Mutating an antibody Fv against a SoxZ domain

Our target is the sulphur oxidation protein SoxZ domain-containing protein from Alphaproteobacteria.

Here is the target sequence: MSTPRIRLPESASEGEEIEIRTLLTHPMITGVSSDDPRDMLTRFEARMNGETVFAYDFANGSAANPTFIFFVRAAAPGEFSFTWTHEDGQSVSAEESVRIS

And here is the starting Fv, numbered sequentially along each chain: VH: DVQLQESGPSLVKPSQTLSLTCSVTGDSVASNVWSWIRKFPGNRLEYMGYVTPSGSTKYNPSLKSRISITRDTSKNQYYLDLNSVTTEDTATYYCANHPLDYWGQGTLVTVSA VL: DIVLTQSPATLSVTPGNSVSLSCRASQSLDGFLHWYQQKSHESPRLLIKYASMLASGIPSRFSGSGSGTDFTLSINSVETEDFGMYFCQQSFQQPLTFGGGTKLEIK

This is the structural model for those sequences.
């Protein structure tokens, strides 16, 4: 199981555009050119306060250890969730909070 | 491929405003985040700040209110203005994309009387 | 601000030998550490992102390792084109900061 790493500010003003950086260590093995079993993610999704604010659908050409940098306009209560979904239906998640003023 | 090129004066007098242009090809200034970085004599690099597609900016606090980063999306350019310069602002200035994986070639700006 | 301390300041090496360059952070970076090469009269070139991921187009003789506060850039079998300055850079916290650099020079 991979460990997600997420960086975002501790606090922000309402409506402030904040930077979010994510990294998930994951091999992204297609199984085409190696003996290793196929092991691919299909989707990354970031939600703020329950609403999707960024999403990415992976493809066979996607590189290992996917990273994202994106910006979100912060809004209270400032609760974030990040989900990477595997082809087998399992997922890895992380949650973060930003104090909104 | 994204290419960035800095332009502007190579000599600025103390107390004046240092103004530089970054011309971008292969990507849209309007749609991405763009940065300025400088390298002082003695190889110290300083991240100066960025501008986002919405026009929001974030600046290094060390530059306080002296820095302004703006854009002209019709020309696919973005700009650095640094007010009230001193000789300590002598540096090579680079424009770059926000992840800092594409850099311009850099332009040396000397602040001297 | 997060301070990145690079050591040694200068490293002399005979081409063909391998070297390791150190970057130590004033606080844990959670792997948000990147390495750049800068040769004379050139702009910085990204080598390693996120501590250990080789950037596009970079030869496999370069590698990165480390976590937390201690990071290492390794160059396997140094080539003459590798001489120059090497900087680490953190993206964990604003403002983004760079290390003071290590000069790699011919012995």

Every structure and binding outcome here is a computational prediction, and none comes from an experiment.

We begin with H:Val33→Tyr in CDR-H1, and predicted affinity decreases sharply. H: and L: mark the antibody's heavy and light chains, and target residues carry no prefix. H:Val33 rests against Phe71 on a target strand, whereas the tyrosine variant has no reliably modelled complex. The space beside that ring may be too tight for a larger side chain. The starting design remains the parent sequence, meaning the best design so far.

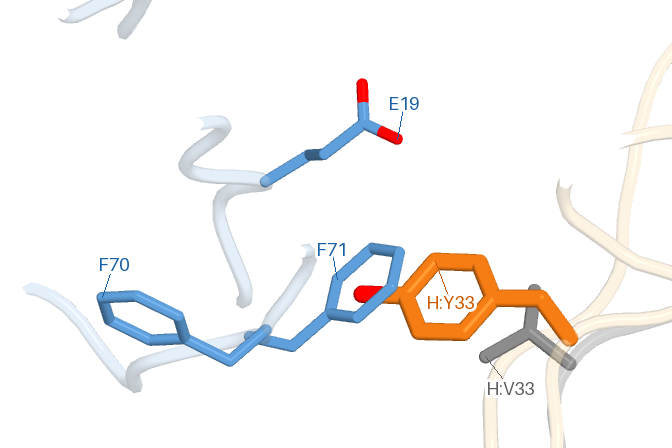
H:Val33→Tyr overlaid on the parent pose near Glu19, Phe70 and Phe71, with the old side chain gray, the new one orange and target residues blue. The close-ups each come from a single predicted structure, whose polar contacts are dashed; the text goes by what most predictions agree on, which may be fewer bonds.

With L:Tyr50→Phe in CDR-L2, we see a large decrease in predicted affinity. The tyrosine lies against the target's Leu23 and Thr67, and without its hydroxyl no convincing binding mode emerges. Apparently the ring alone is insufficient, although the contacts don't explain why the hydroxyl should matter.

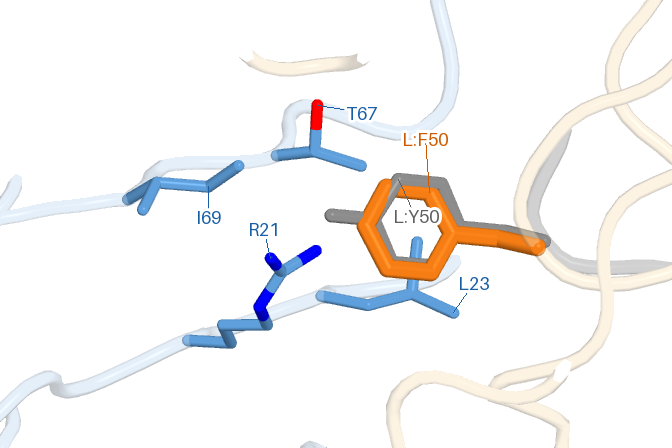
L:Tyr50→Phe overlaid on the parent pose, with target Arg21, Leu23, Thr67 and Ile69.

Next comes H:Ser54→Tyr in CDR-H2, which decreases predicted affinity steeply. The serine hydrogen-bonds to Glu17 and Arg73, but the variant cannot be placed on the target with confidence. Tyrosine also has a hydroxyl, yet carries it at the far end of a bulky ring, probably out of position for those partners.

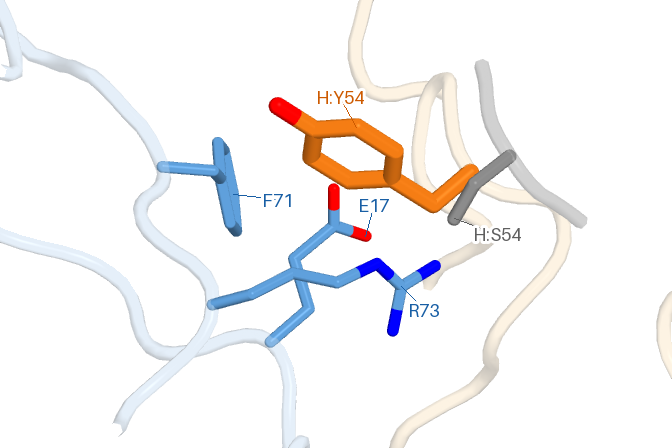
H:Ser54→Tyr superimposed on the parent pose beside target Glu17, Phe71 and Arg73.

Now take L:His34→Glu in CDR-L1. Predicted affinity is essentially unchanged, so we keep the parent sequence. The histidine only grazes Arg21, the glutamate finds no lasting contact, and L:Ser91 stops packing against that arginine. Simply putting an acid near a positive charge doesn't guarantee a salt bridge.

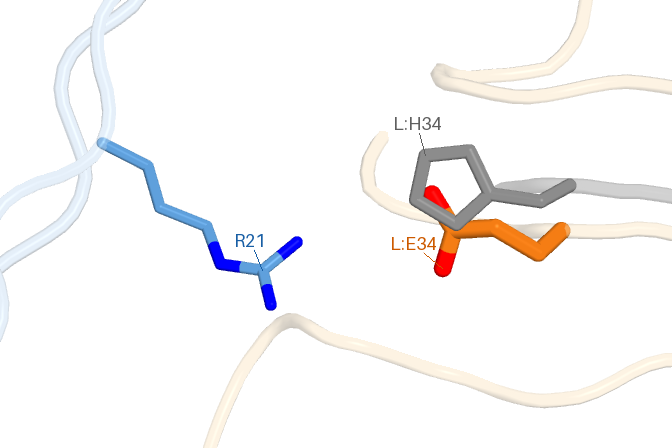
L:His34→Glu, shown with target Arg21.

For H:Ser54→Pro, predicted affinity decreases greatly. Proline has no hydroxyl to offer Glu17 and Arg73 in place of serine's, and the modelled complex becomes uncertain. Proline also constrains the backbone, so lost hydrogen bonds and an altered loop could both contribute.

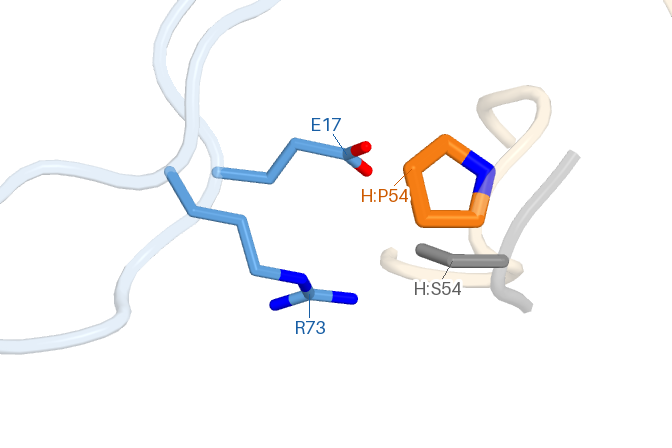
H:Ser54→Pro on the parent pose, alongside target Glu17 and Arg73.

One residue earlier in the loop, H:Pro53→Ala brings a large increase in predicted affinity. Neither proline nor alanine keeps a contact with the target, so the contacts don't explain the gain. Perhaps a freer backbone helps the flanking H:Thr52 and H:Ser54 settle against Glu17. This variant becomes the parent sequence.

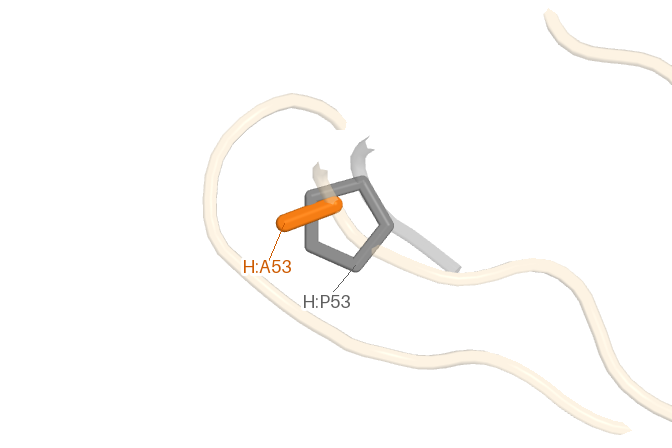
H:Pro53→Ala, with no target residue near enough to be drawn.

On that background, L:Tyr50→Val decreases predicted affinity markedly. Where tyrosine covers Leu23 and Thr67, valine leaves us without a dependable structure of the complex. A short, branched side chain presumably cannot span the same patch.

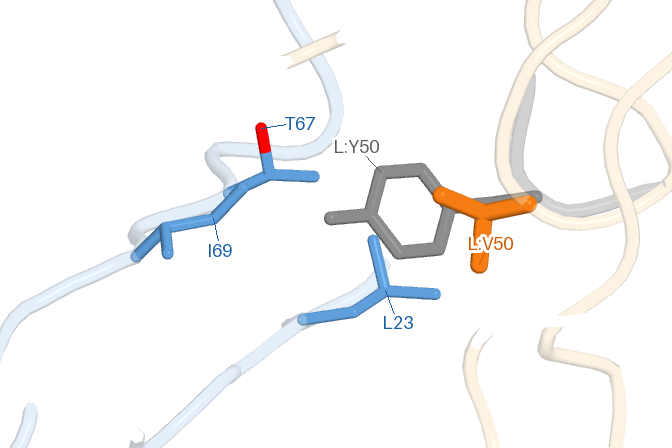
L:Tyr50→Val overlaid on the parent pose near target Leu23, Thr67 and Ile69.

What about L:Asp30→Gln in CDR-L1? Predicted affinity decreases, and the aspartate stays. In the parent sequence it sits against Arg5, while glutamine only brushes that residue. The starting design shows a salt bridge here, which suggests that the negative charge helps hold the arginine close.

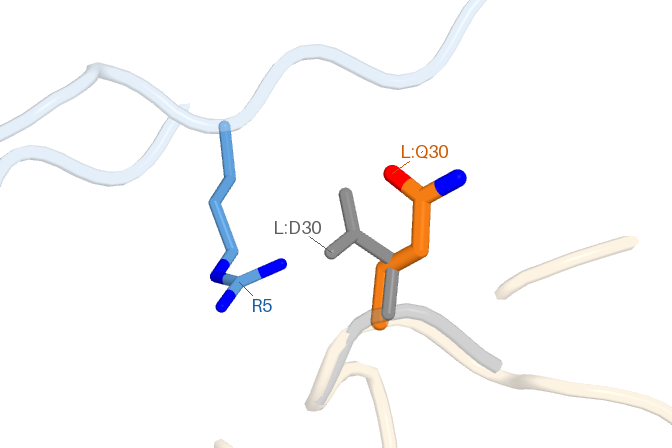
L:Asp30→Gln, shown with target Arg5.

In the same loop, L:Phe32→Val produces a steep decrease in predicted affinity. The phenylalanine nestles among Arg5, Ile6, Arg7 and Arg21, and with valine no clear binding arrangement is found. Arginines offer aliphatic stems and flat, charged ends that suit an aromatic ring, and valine likely supplies too little surface to replace it.

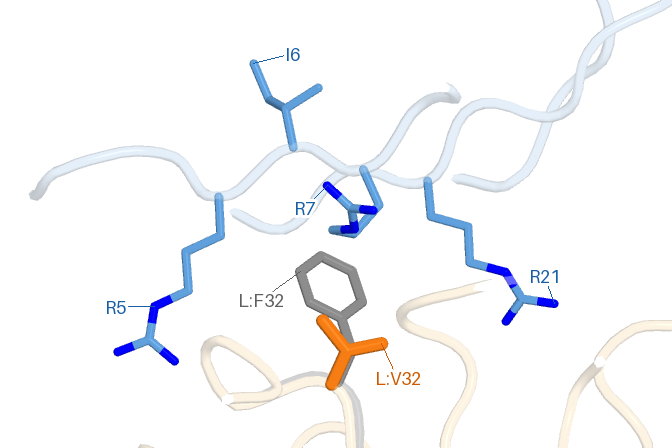
L:Phe32→Val on the parent pose, among target Arg5, Ile6, Arg7 and Arg21.

Back on the heavy chain, we have H:Val33→Met, and predicted affinity decreases by a wide margin. Valine's packing against Phe71 gives way to an uncertain placement of the antibody. Methionine is hydrophobic and flexible, yet fares poorly just as tyrosine does, so compact shape seems to matter here.

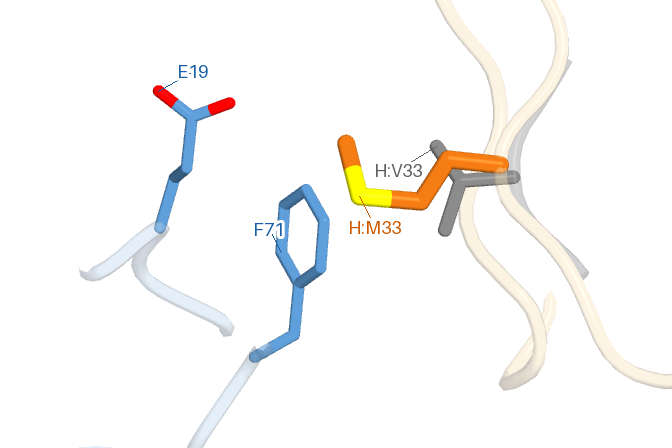
H:Val33→Met superimposed on the parent pose, with target Glu19 and Phe71.

The mutation L:Tyr50→Gln strongly decreases predicted affinity. No trustworthy complex remains to compare with tyrosine's packing on Leu23 and Thr67. Glutamine has a polar tip but no ring, so polarity alone appears to be no substitute either.

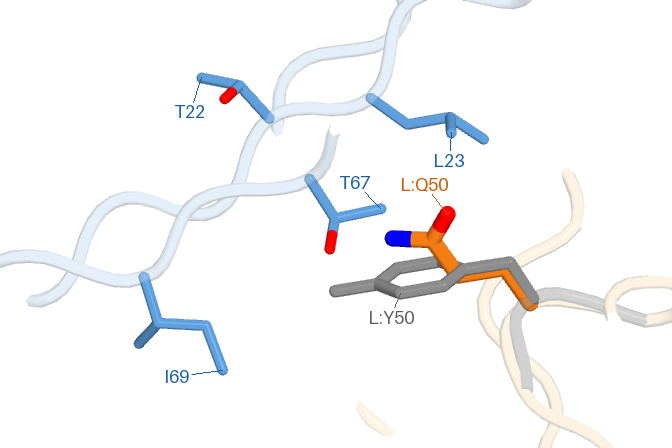
L:Tyr50→Gln on the parent pose, near target Thr22, Leu23, Thr67 and Ile69.

Turning to CDR-L3, L:Phe92→Glu gives a decrease in predicted affinity and is set aside. The phenylalanine packs against Arg7 and makes a backbone hydrogen bond to it. Glutamate loses that bond but keeps the packing and adds a salt bridge, while L:Asp30 also gains packing and a salt bridge with Arg7. The cost of stripping water from two acids and crowding them around one arginine may outweigh the attraction.

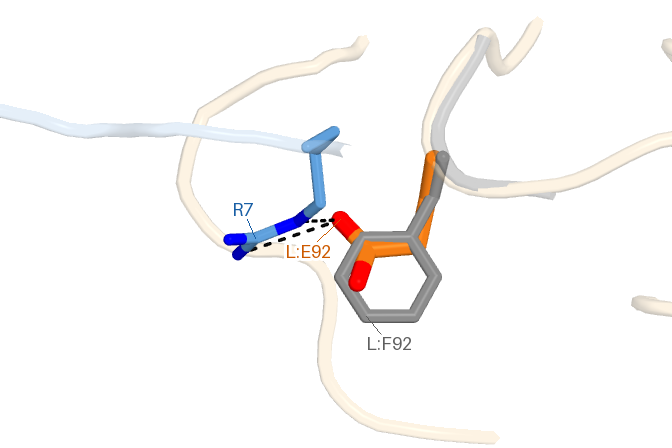
L:Phe92→Glu beside target Arg7.

With L:Leu96→Thr, also in CDR-L3, predicted affinity holds about level, and the parent sequence stands. Leucine just skims Arg21, and threonine has no persistent target contact. Elsewhere, L:Asp30 gains a backbone hydrogen bond to Arg5, while L:Phe32 loses its packing on Ile6 and L:Phe92 its backbone bond to Arg7. These shifts may roughly cancel.

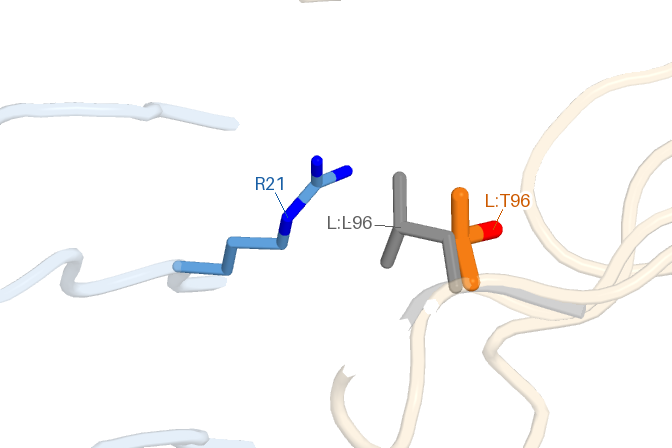
L:Leu96→Thr, shown with target Arg21.

Consider L:Phe92→Ser. Predicted affinity increases, and we carry the mutation forward. The ring's packing on Arg7 and the backbone bond are replaced by a hydrogen bond from serine. L:Leu29 gains a backbone hydrogen bond to Arg7, and L:Asp30 gains one to Arg5 plus a salt bridge with Arg7, though L:Phe32 slips off Ile6. A small, neutral, polar residue plausibly lets Arg7 engage CDR-L1 without the extra charge that glutamate brings.

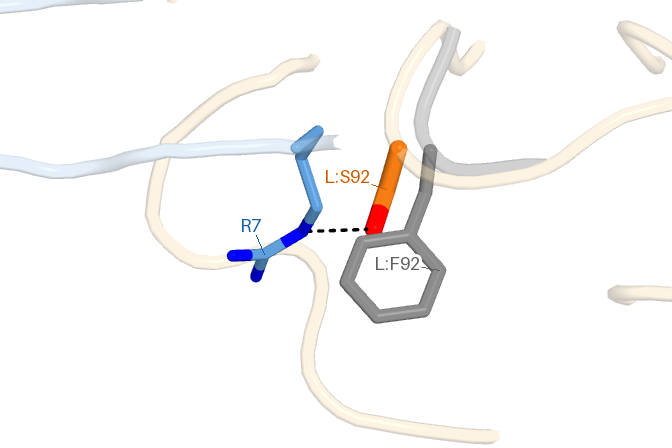
L:Phe92→Ser beside target Arg7.

From this parent sequence, H:Ser54→Arg causes a severe decrease in predicted affinity. Serine's hydrogen bonds to Glu17 and Arg73 give way to a complex that cannot be modelled reliably. Arginine could in principle pair with Glu17, but it is probably too long for the site and may repel Arg73.

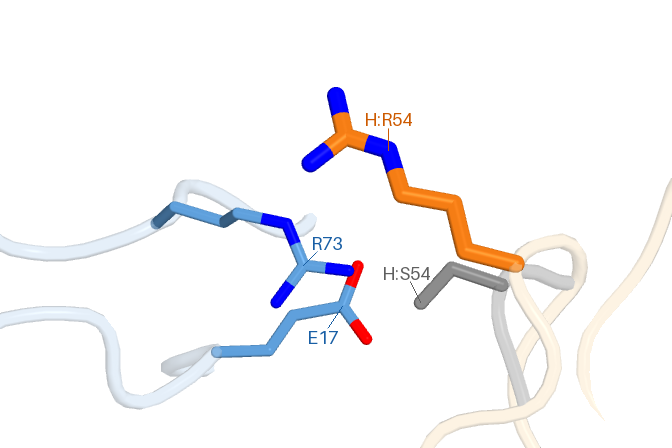
L:Ser92 aside, the mutation shown is H:Ser54→Arg, with target Glu17 and Arg73.

When the mutation is L:Gly31→Leu in CDR-L1, predicted affinity increases, giving us a new parent sequence. Glycine hardly reaches Arg5, whereas leucine presses against both Arg5 and Leu23. L:Phe32 regains its contact with Ile6, while L:Asp30 gives up its backbone bond to Arg5 and its salt bridge with Arg7. The added nonpolar packing seems to be worth more than those polar contacts.

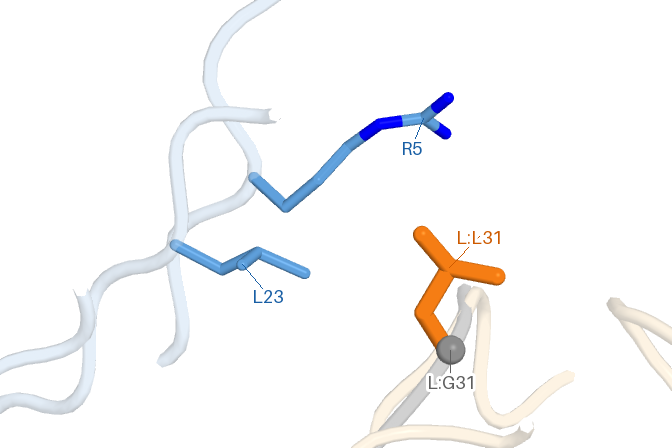
L:Gly31→Leu alongside target Arg5 and Leu23.

With L:Tyr50→Arg, predicted affinity decreases sharply, so tyrosine is retained. Its fit against Leu23 and Thr67 is exchanged for a poorly defined complex. Like the other replacements here, arginine lacks the combination of ring and hydroxyl that this position appears to prefer.

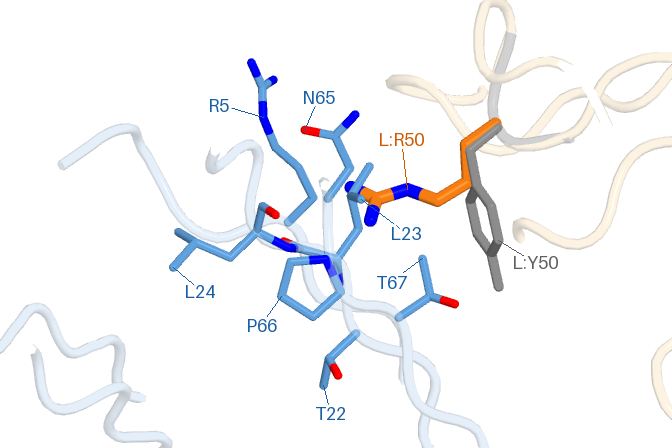
L:Tyr50→Arg overlaid on the parent pose, with target residues including Arg5, Leu23, Asn65 and Thr67.

The best design overall is therefore H:Pro53→Ala + L:Gly31→Leu + L:Phe92→Ser, with a confidently modelled interface and a large increase in predicted affinity over the start.

Here is its sequence: VH: DVQLQESGPSLVKPSQTLSLTCSVTGDSVASNVWSWIRKFPGNRLEYMGYVTASGSTKYNPSLKSRISITRDTSKNQYYLDLNSVTTEDTATYYCANHPLDYWGQGTLVTVSA VL: DIVLTQSPATLSVTPGNSVSLSCRASQSLDLFLHWYQQKSHESPRLLIKYASMLASGIPSRFSGSGSGTDFTLSINSVETEDFGMYFCQQSSQQPLTFGGGTKLEIK

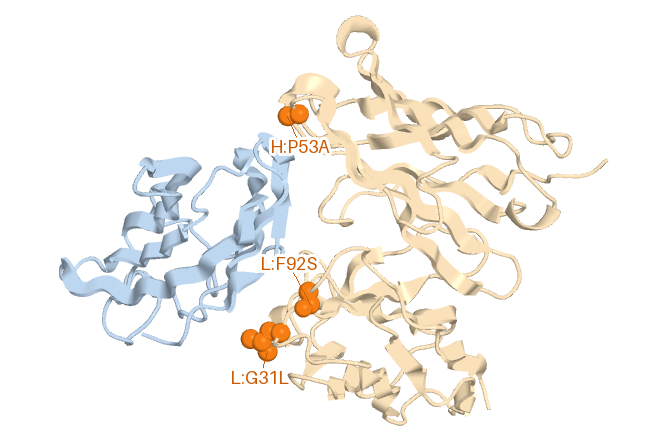
The whole final complex, with the target pale blue, the binder pale orange and side chains that differ from the start as orange spheres.

So what does this target want from a binder? On the heavy chain, the predictions favor compact valine at H:33 against Phe71, and a small hydrogen-bonding serine at H:54 for Glu17 and Arg73, with alanine preferred over proline at H:53. H:Tyr50, H:Thr52 and H:His98 also surround Phe71, H:Ser56 bonds to Glu17 and Arg73, H:Lys58 pairs with Glu16, and H:Pro99 meets Ile69, though no variant tests those positions.

On the light chain, the predictions favor an acid at L:30 for Arg5, leucine at L:31 reaching Arg5 and Leu23, an aromatic ring at L:32 among the arginines, tyrosine specifically at L:50 over Leu23 and Thr67, and a small polar residue at L:92 for Arg7. They argue against enlarging H:Val33, replacing H:Ser54 or L:Tyr50, shrinking L:Phe32, or adding an acid merely because a target arginine is nearby.